The target was a DUF982 domain-containing protein from Brucellaceae, possibly just one domain of it. Its binding site combined a strand and flanking loops near the N-terminus with one face of a C-terminal helix.

Target sequence: MNRYWDKPIMVVGDDGYLTTIRCAQEAAAFILDHWPDEMDDTLLRPLEKLIDVIDDGRCPEDARKEFLVAIHQFSRLHS

Starting minibinder, 76 residues: VEARIRELRGLLDRLSPDLALAADIILVYAEGKLREAIFDPSLSEAERAAVRRHLEALLERAIPEFRRRIAEFRAQ

Modelled complex:
């Protein structure tokens, strides 16, 4: 059962379009849709955290922060 | 495009830490694509112009959303 974040996030993927992300399920889907073949340790850890939220509903705001930090780090490494 | 990048970068210190991360993700993308449009010798003039138009459109959609979030924060 997904728990929506209090505030949605706007991010840009490899396609150059803005996507609004509202919950852990949408964040996990975003990672998989945009970087399915370039996944490395940078994206695997936050993906695991997001899956924990999807499965257990635990720490949704921590997963939101981990997602943002990870996408930011990934973007800087592959820019 | 460069002016829009400067505009969004100027908002960073007024955004909450998580929104500043989201904005910086957009800035990293835009700066990288702009660098390609300037320096990639394989691109035609039309392709370079298309990249610049894309970046302008992206930033014109994103900047008002971040400005709205700043205004909402200040209203609280």
């Amino acid at each position: 059962m997904n728990r929506y974040w209090d505030k949605p996030i706007m991010v840009v993927g490899d396609d150059g379009y803005l996507t609004t992300i509202r919950c852990a399920q949408e964040a996990a889907a975003f990672i998989l849709d945009h970087w399915p073949d370039e996944m490395d340790d940078t994206l695997l850890r936050p993906l695991e955290k997001l899956i924990d939220v999807i499965d257990d509903g635990r720490c949704p705001e921590d997963a939101r922060k981990e997602f943002l930090v990870a996408i930011h780090q990934f973007s800087r490494l592959h820019s | 495009v460069e002016a829009r990048i400067r505009e969004l970068r100027g908002l960073l210190d007024r955004l909450s830490p998580d929104l500043a991360l989201a904005a910086d993700i957009i800035l990293v993308y835009a700066e990288g694509k702009l660098r390609e449009a300037i320096f990639d010798p394989s691109l035609s003039e039309a392709e370079r112009a298309a990249v610049r138009r894309h970046l302008e459109a992206l930033l014109e959609r994103a900047i008002p959303e971040f400005r709205r979030r700043i205004a909402e924060f200040r209203a609280q």

Binder helix 2 lay against the target helix, from R64 to R76, and also reached target V12, G16 and L18. Binder helix 3 covered target P8, M10, G16 and L18. Each mutant was made from the best design so far, called the parent. All structures and effects here were computed from predictions of the interface, and none was measured.

The E65->M mutant was set against the parent, and its predicted binding was far inferior. Binder E65, in helix 3, had rested against target M10, and with methionine the binder could not be placed reliably. Matching one nonpolar side chain with another was apparently not enough, so the glutamate's charge or polarity may have mattered.

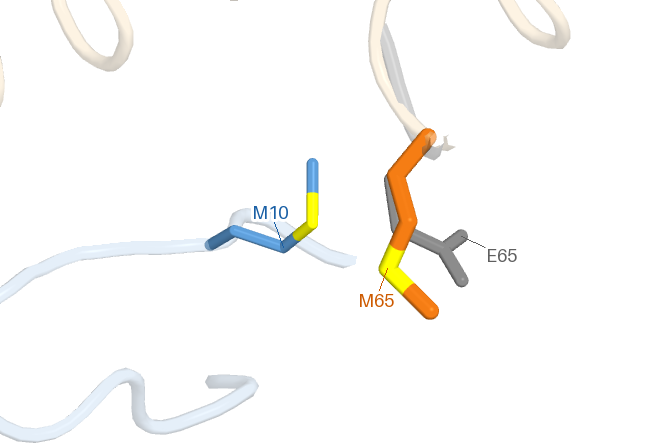
E65->M overlaid on the parent's pose near target M10, with the old side chain gray, the new one orange and the target blue. Throughout, dashed lines are the polar contacts of just the one model drawn; the text counts only contacts that most of the models share.

For I26->Y, predicted binding was much lower. Binder I26, in helix 2, had fitted against target V12 and L18, whereas the mutant had no dependable binding geometry. A large ring ending in a hydroxyl probably suited this aliphatic patch less than compact isoleucine did.

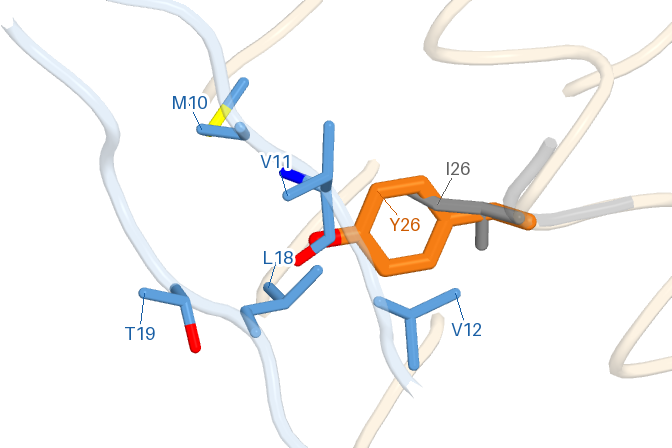
I26->Y overlaid on the parent's pose near target M10, V12 and L18.

Summary for D18->I: a large predicted setback. Binder D18, in helix 2, had formed a salt bridge with target R64, which isoleucine could not supply. The complex became uncertain, suggesting that this basic part of the target needed an acidic partner.

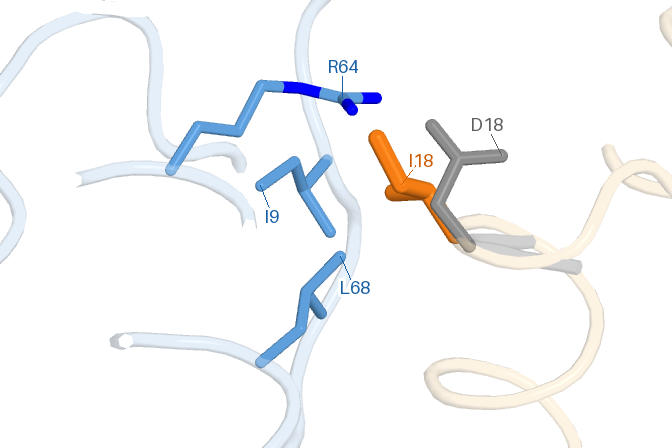
D18->I overlaid on the parent's pose near target I9, R64 and L68.

A62->P, placed in the parent, seemed strongly unfavorable to modelled binding. Binder A62 had touched target L18, and no clear arrangement emerged with proline. Lacking the backbone NH that a helix uses for hydrogen bonding, proline likely distorted helix 3.

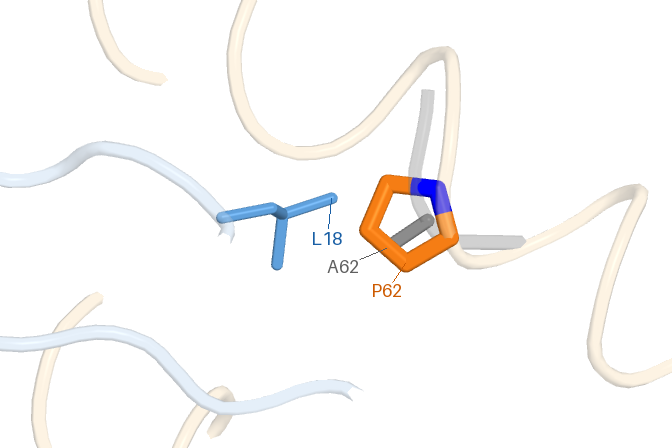
A62->P overlaid on the parent's pose near target L18.

Against the parent, the R61->E mutant won on predicted affinity. Both side chains lay against target L18 from helix 3, and binder H54 gained a contact with target Y17. Glutamate's methylene groups could evidently maintain the packing, while the reversed charge may have helped the helix settle against the loop. E61 was carried forward.

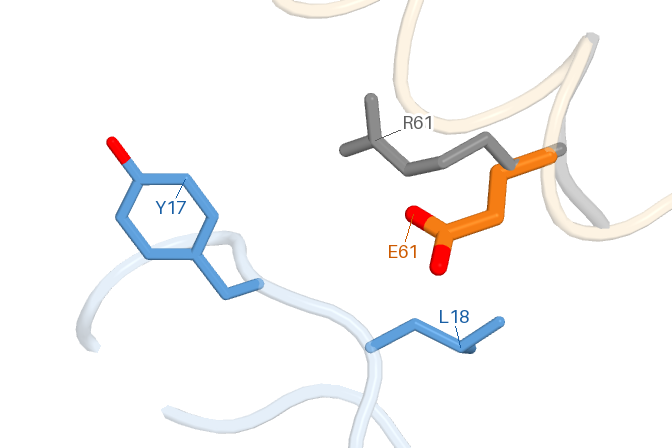
R61->E beside target Y17 and L18.

Computed affinity following R69->S turned out essentially unchanged. Binder R69, in helix 3, had touched target P8 and hydrogen-bonded to its backbone. Serine made no lasting contact, while binder D18 picked up one with target L68. The arginine's contacts appeared either dispensable or compensated, and the parent kept R69.

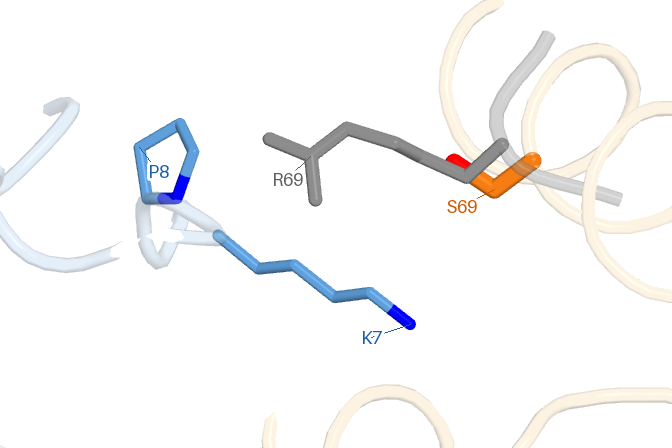
R69->S beside target K7 and P8.

The double mutant A22->R with V28->W was compared with the parent, and its modelled binding was far poorer. In helix 2, binder A22 had only grazed target I9, M10 and L68, while V28 had leaned on target S75 and R76. No trustworthy complex resulted. Either larger side chain could have crowded the interface, but their effects were not separable.

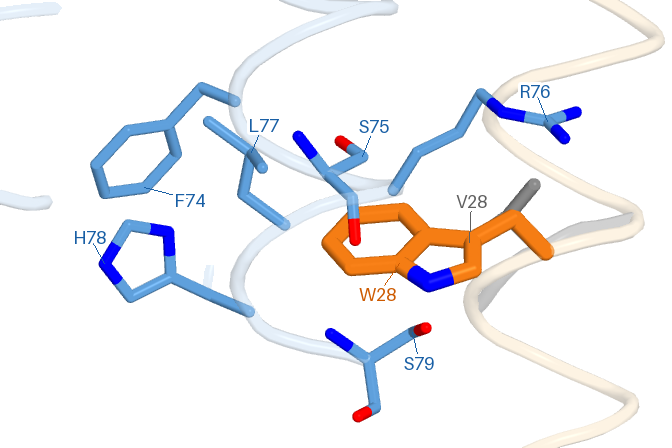
V28->W overlaid on the parent's pose near target S75, R76 and S79.

For L58->K, expected binding fell sharply. Binder L58, in helix 3, had made a leucine-to-leucine contact with target L18, and the lysine mutant lacked a well-defined position. Bringing a charge onto this nonpolar surface probably carried a desolvation cost.

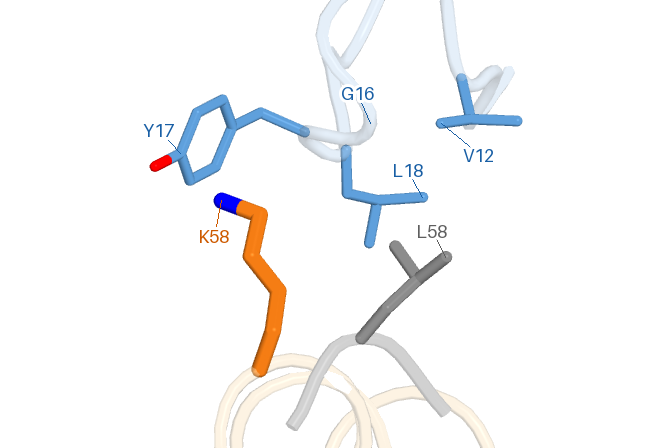
L58->K overlaid on the parent's pose near target V12, G16, Y17 and L18.

Together, L58->Y and E65->D amounted to a major predicted setback. Binder L58 had met target L18 and binder E65 had met target M10, but the new contacts could not be assigned with confidence. Tyrosine added bulk and aspartate shortened the acid's reach, and either or both may have been responsible.

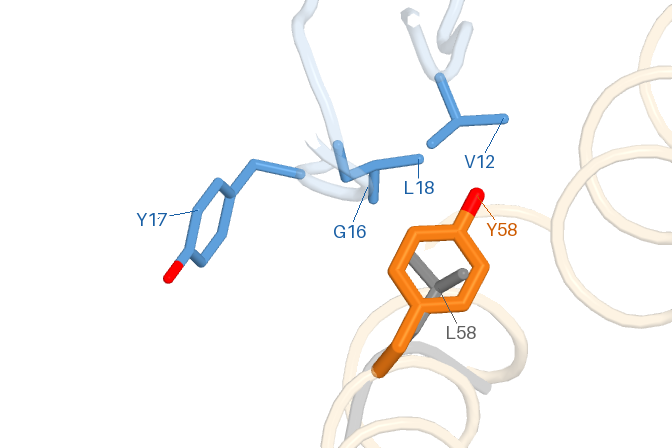
L58->Y overlaid on the parent's pose near target V12, G16, Y17 and L18.

Introducing A62->G into the parent appeared highly unfavorable to computed binding. Glycine removed the binder methyl group that had touched target L18, and the docking became unreliable. As proline had also fared badly, alanine probably offered both a small packing surface and support for the helix.

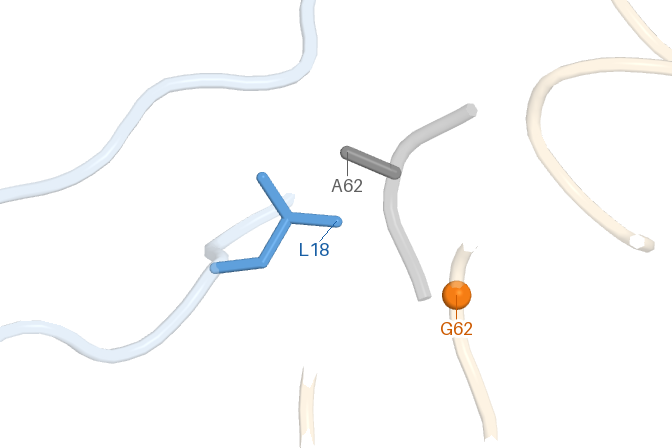
A62->G overlaid on the parent's pose near target L18.

Against the parent, Y29->R lost heavily on predicted affinity. The ring of binder Y29, in helix 2, had covered target V12 and G16, whereas arginine gave no settled binding mode. A flexible, charged chain was presumably a poor replacement for a flat ring against this loop.

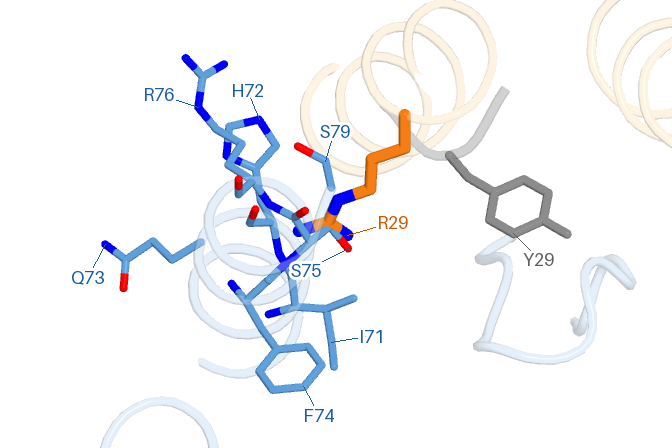
Y29->R overlaid on the parent's pose near target I71, H72, S75 and R76.

Modelled affinity after D18->R came out far lower. The substitution put a positive charge where binder D18 had paired with target R64, and the binder's placement became doubtful. Repulsion may have contributed, although neutral isoleucine had also done badly, making loss of the acid the simplest shared explanation.

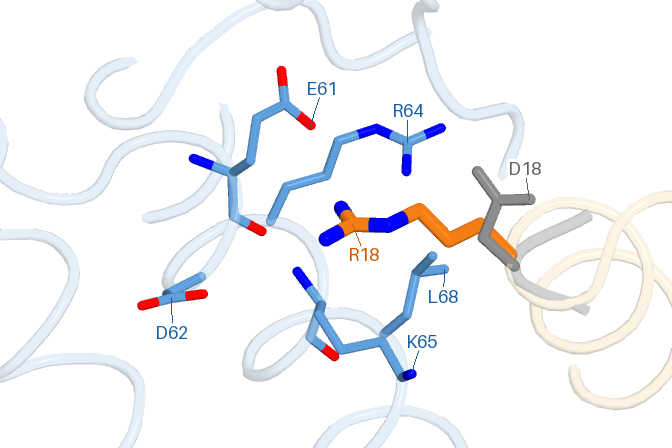
D18->R overlaid on the parent's pose near target R64, K65 and L68.

The mutant carrying L58->H and A62->S was weighed against the parent, and its computed binding was greatly inferior. Both original binder residues had contacted target L18, and the new pair yielded no convincing complex. Added polarity around that leucine was a plausible cause, though neither substitution was tested alone.

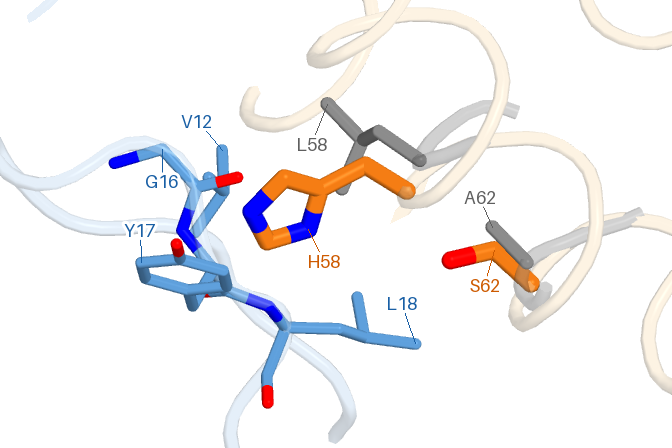
L58->H and A62->S overlaid on the parent's pose near target V12, G16, Y17 and L18.

For L58->E, predicted binding was far lower. Binder L58 had given target L18 a hydrocarbon partner, and with glutamate the interface was poorly defined. Both charge signs had now been costly here, which pointed to a need for nonpolar character.

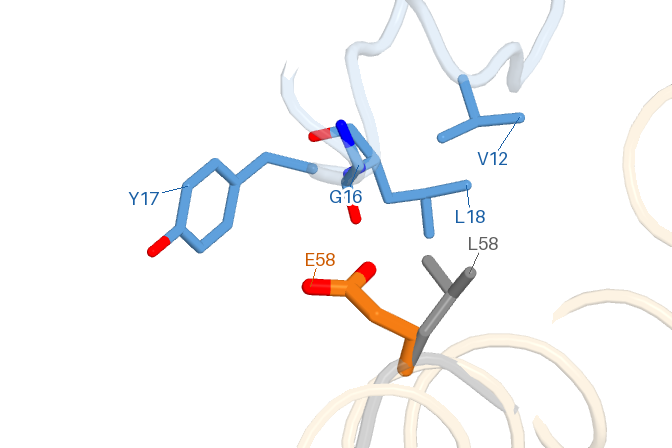
L58->E overlaid on the parent's pose near target V12, G16, Y17 and L18.

Summary for Y29->F: a neutral change in predicted binding. Binder F29 covered target V12 and G16 just as tyrosine had. Taken with the arginine result, this suggested that the ring mattered and the hydroxyl added little. The parent retained Y29.

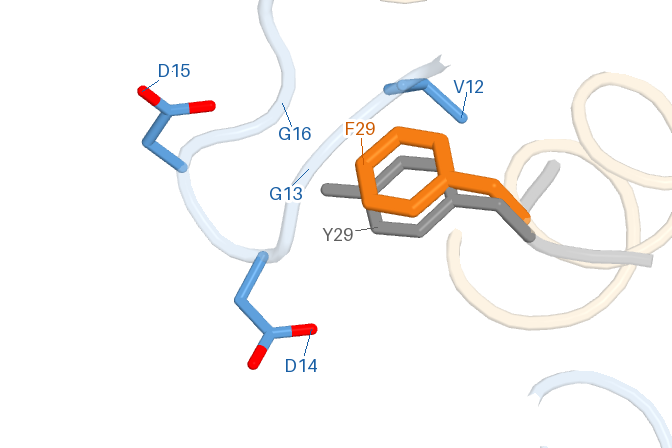
Y29->F beside the target loop from V12 to G16.

A22->S and L58->M, placed together in the parent, seemed favorable to modelled binding. Where binder A22 had only brushed the target, S22 hydrogen-bonded to the backbone of target M10. Binder M58 preserved the contact with target L18. A small hydroxyl plausibly suited the strand's backbone, and flexible, nonpolar methionine the leucine, but neither could be credited alone. Both were carried forward.

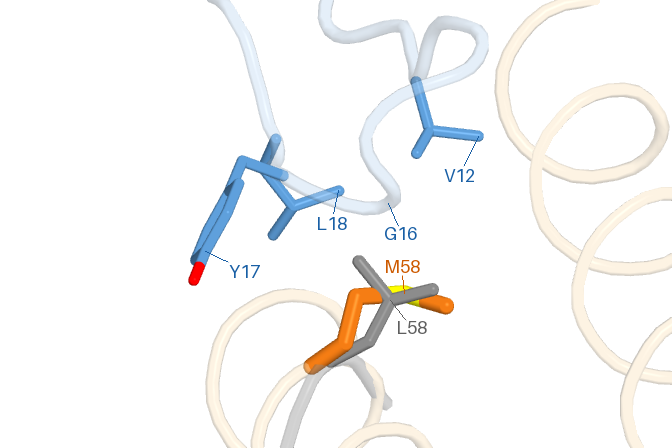
L58->M beside target V12, G16, Y17 and L18.

Against this parent, S22->Y with F66->V lost by a wide margin on predicted affinity. Binder S22 had bonded to the backbone of target M10, and binder F66 had pressed against the same residue from helix 3. The mutant could not be positioned with confidence. Tyrosine may have been too large, valine too small, or both.

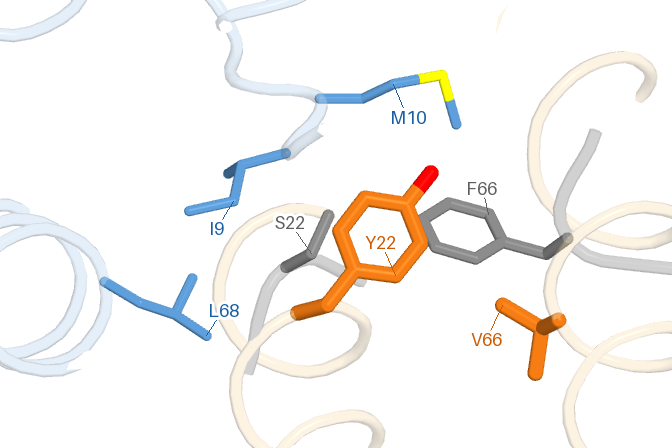
S22->Y and F66->V with target I9, M10 and L68.

Predicted affinity following L19->D turned out much higher. Neither leucine nor aspartate at this helix 2 position kept a contact with the target, so direct contacts did not explain the gain. Neighboring binder D18, however, added a salt bridge to target K65 and packing against target L68. The extra acid may have complemented this basic region or shifted D18 favorably. D19 was carried forward.

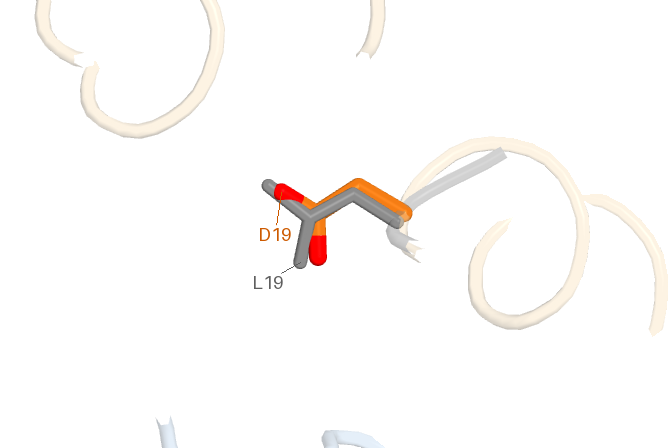
L19->D, with no target residue close enough to be drawn.

The H54->Q mutant was set against the parent, and its computed binding was about the same. Binder H54, in helix 3, had touched target G16 and Y17 and hydrogen-bonded to the G16 backbone. Glutamine bonded to the backbone of target D15 instead, while binder Y29 gained a bond to the target G16 backbone and binder R69 reached target M10. These exchanges apparently balanced out, and H54 stayed.

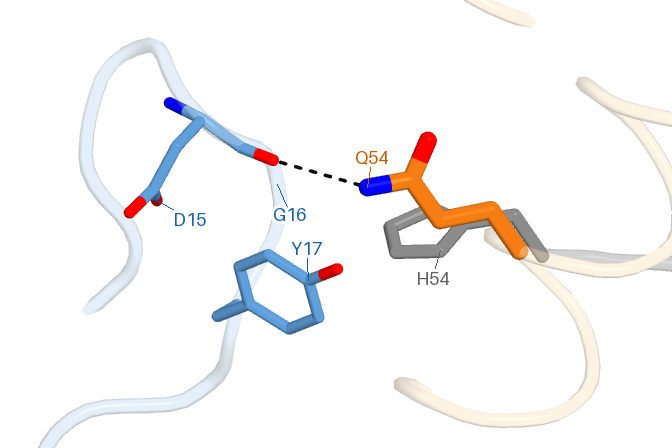
H54->Q beside target D15, G16 and Y17.

The best design of the series carried L19->D, A22->S, L58->M and R61->E. It ranked far above the start in predicted binding, and its interface was modelled with confidence.

Final sequence: VEARIRELRGLLDRLSPDDALSADIILVYAEGKLREAIFDPSLSEAERAAVRRHLEAMLEEAIPEFRRRIAEFRAQ

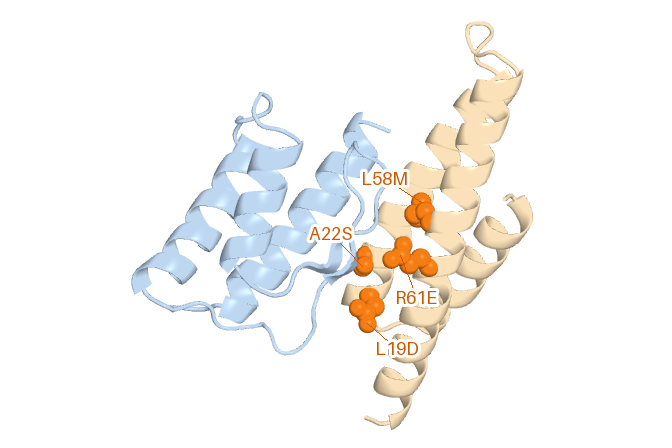
The whole final complex, with the target pale blue, the binder pale orange and the side chains that differ from the start as orange spheres.

Overall, the predictions favored a binder that brought acid to the target's basic helix and nonpolar packing to its loop. Aspartate at binder position 18 paired with target R64 and K65, and a second aspartate at 19 helped without a steady contact of its own. Around target V12 and L18, the favored binder residues were isoleucine at 26, an aromatic ring at 29, leucine or methionine at 58 and alanine at 62, with glutamate preferred over arginine at 61.

At target M10, the best model used a small hydrogen-bonding serine at binder position 22, glutamate at 65 and phenylalanine at 66, although 22 and 66 were changed only in double mutants. Binder L21, D24, I25 and V28 lined the target helix, with D24 bonding to target H72 and R76, but none was tested alone. Binder positions 54 and 69 tolerated the polar replacements tried. The predictions argued against losing the acid at binder position 18, placing a charge at 29 or 58, enlarging 26 to tyrosine, using methionine at 65, or putting proline or glycine at 62.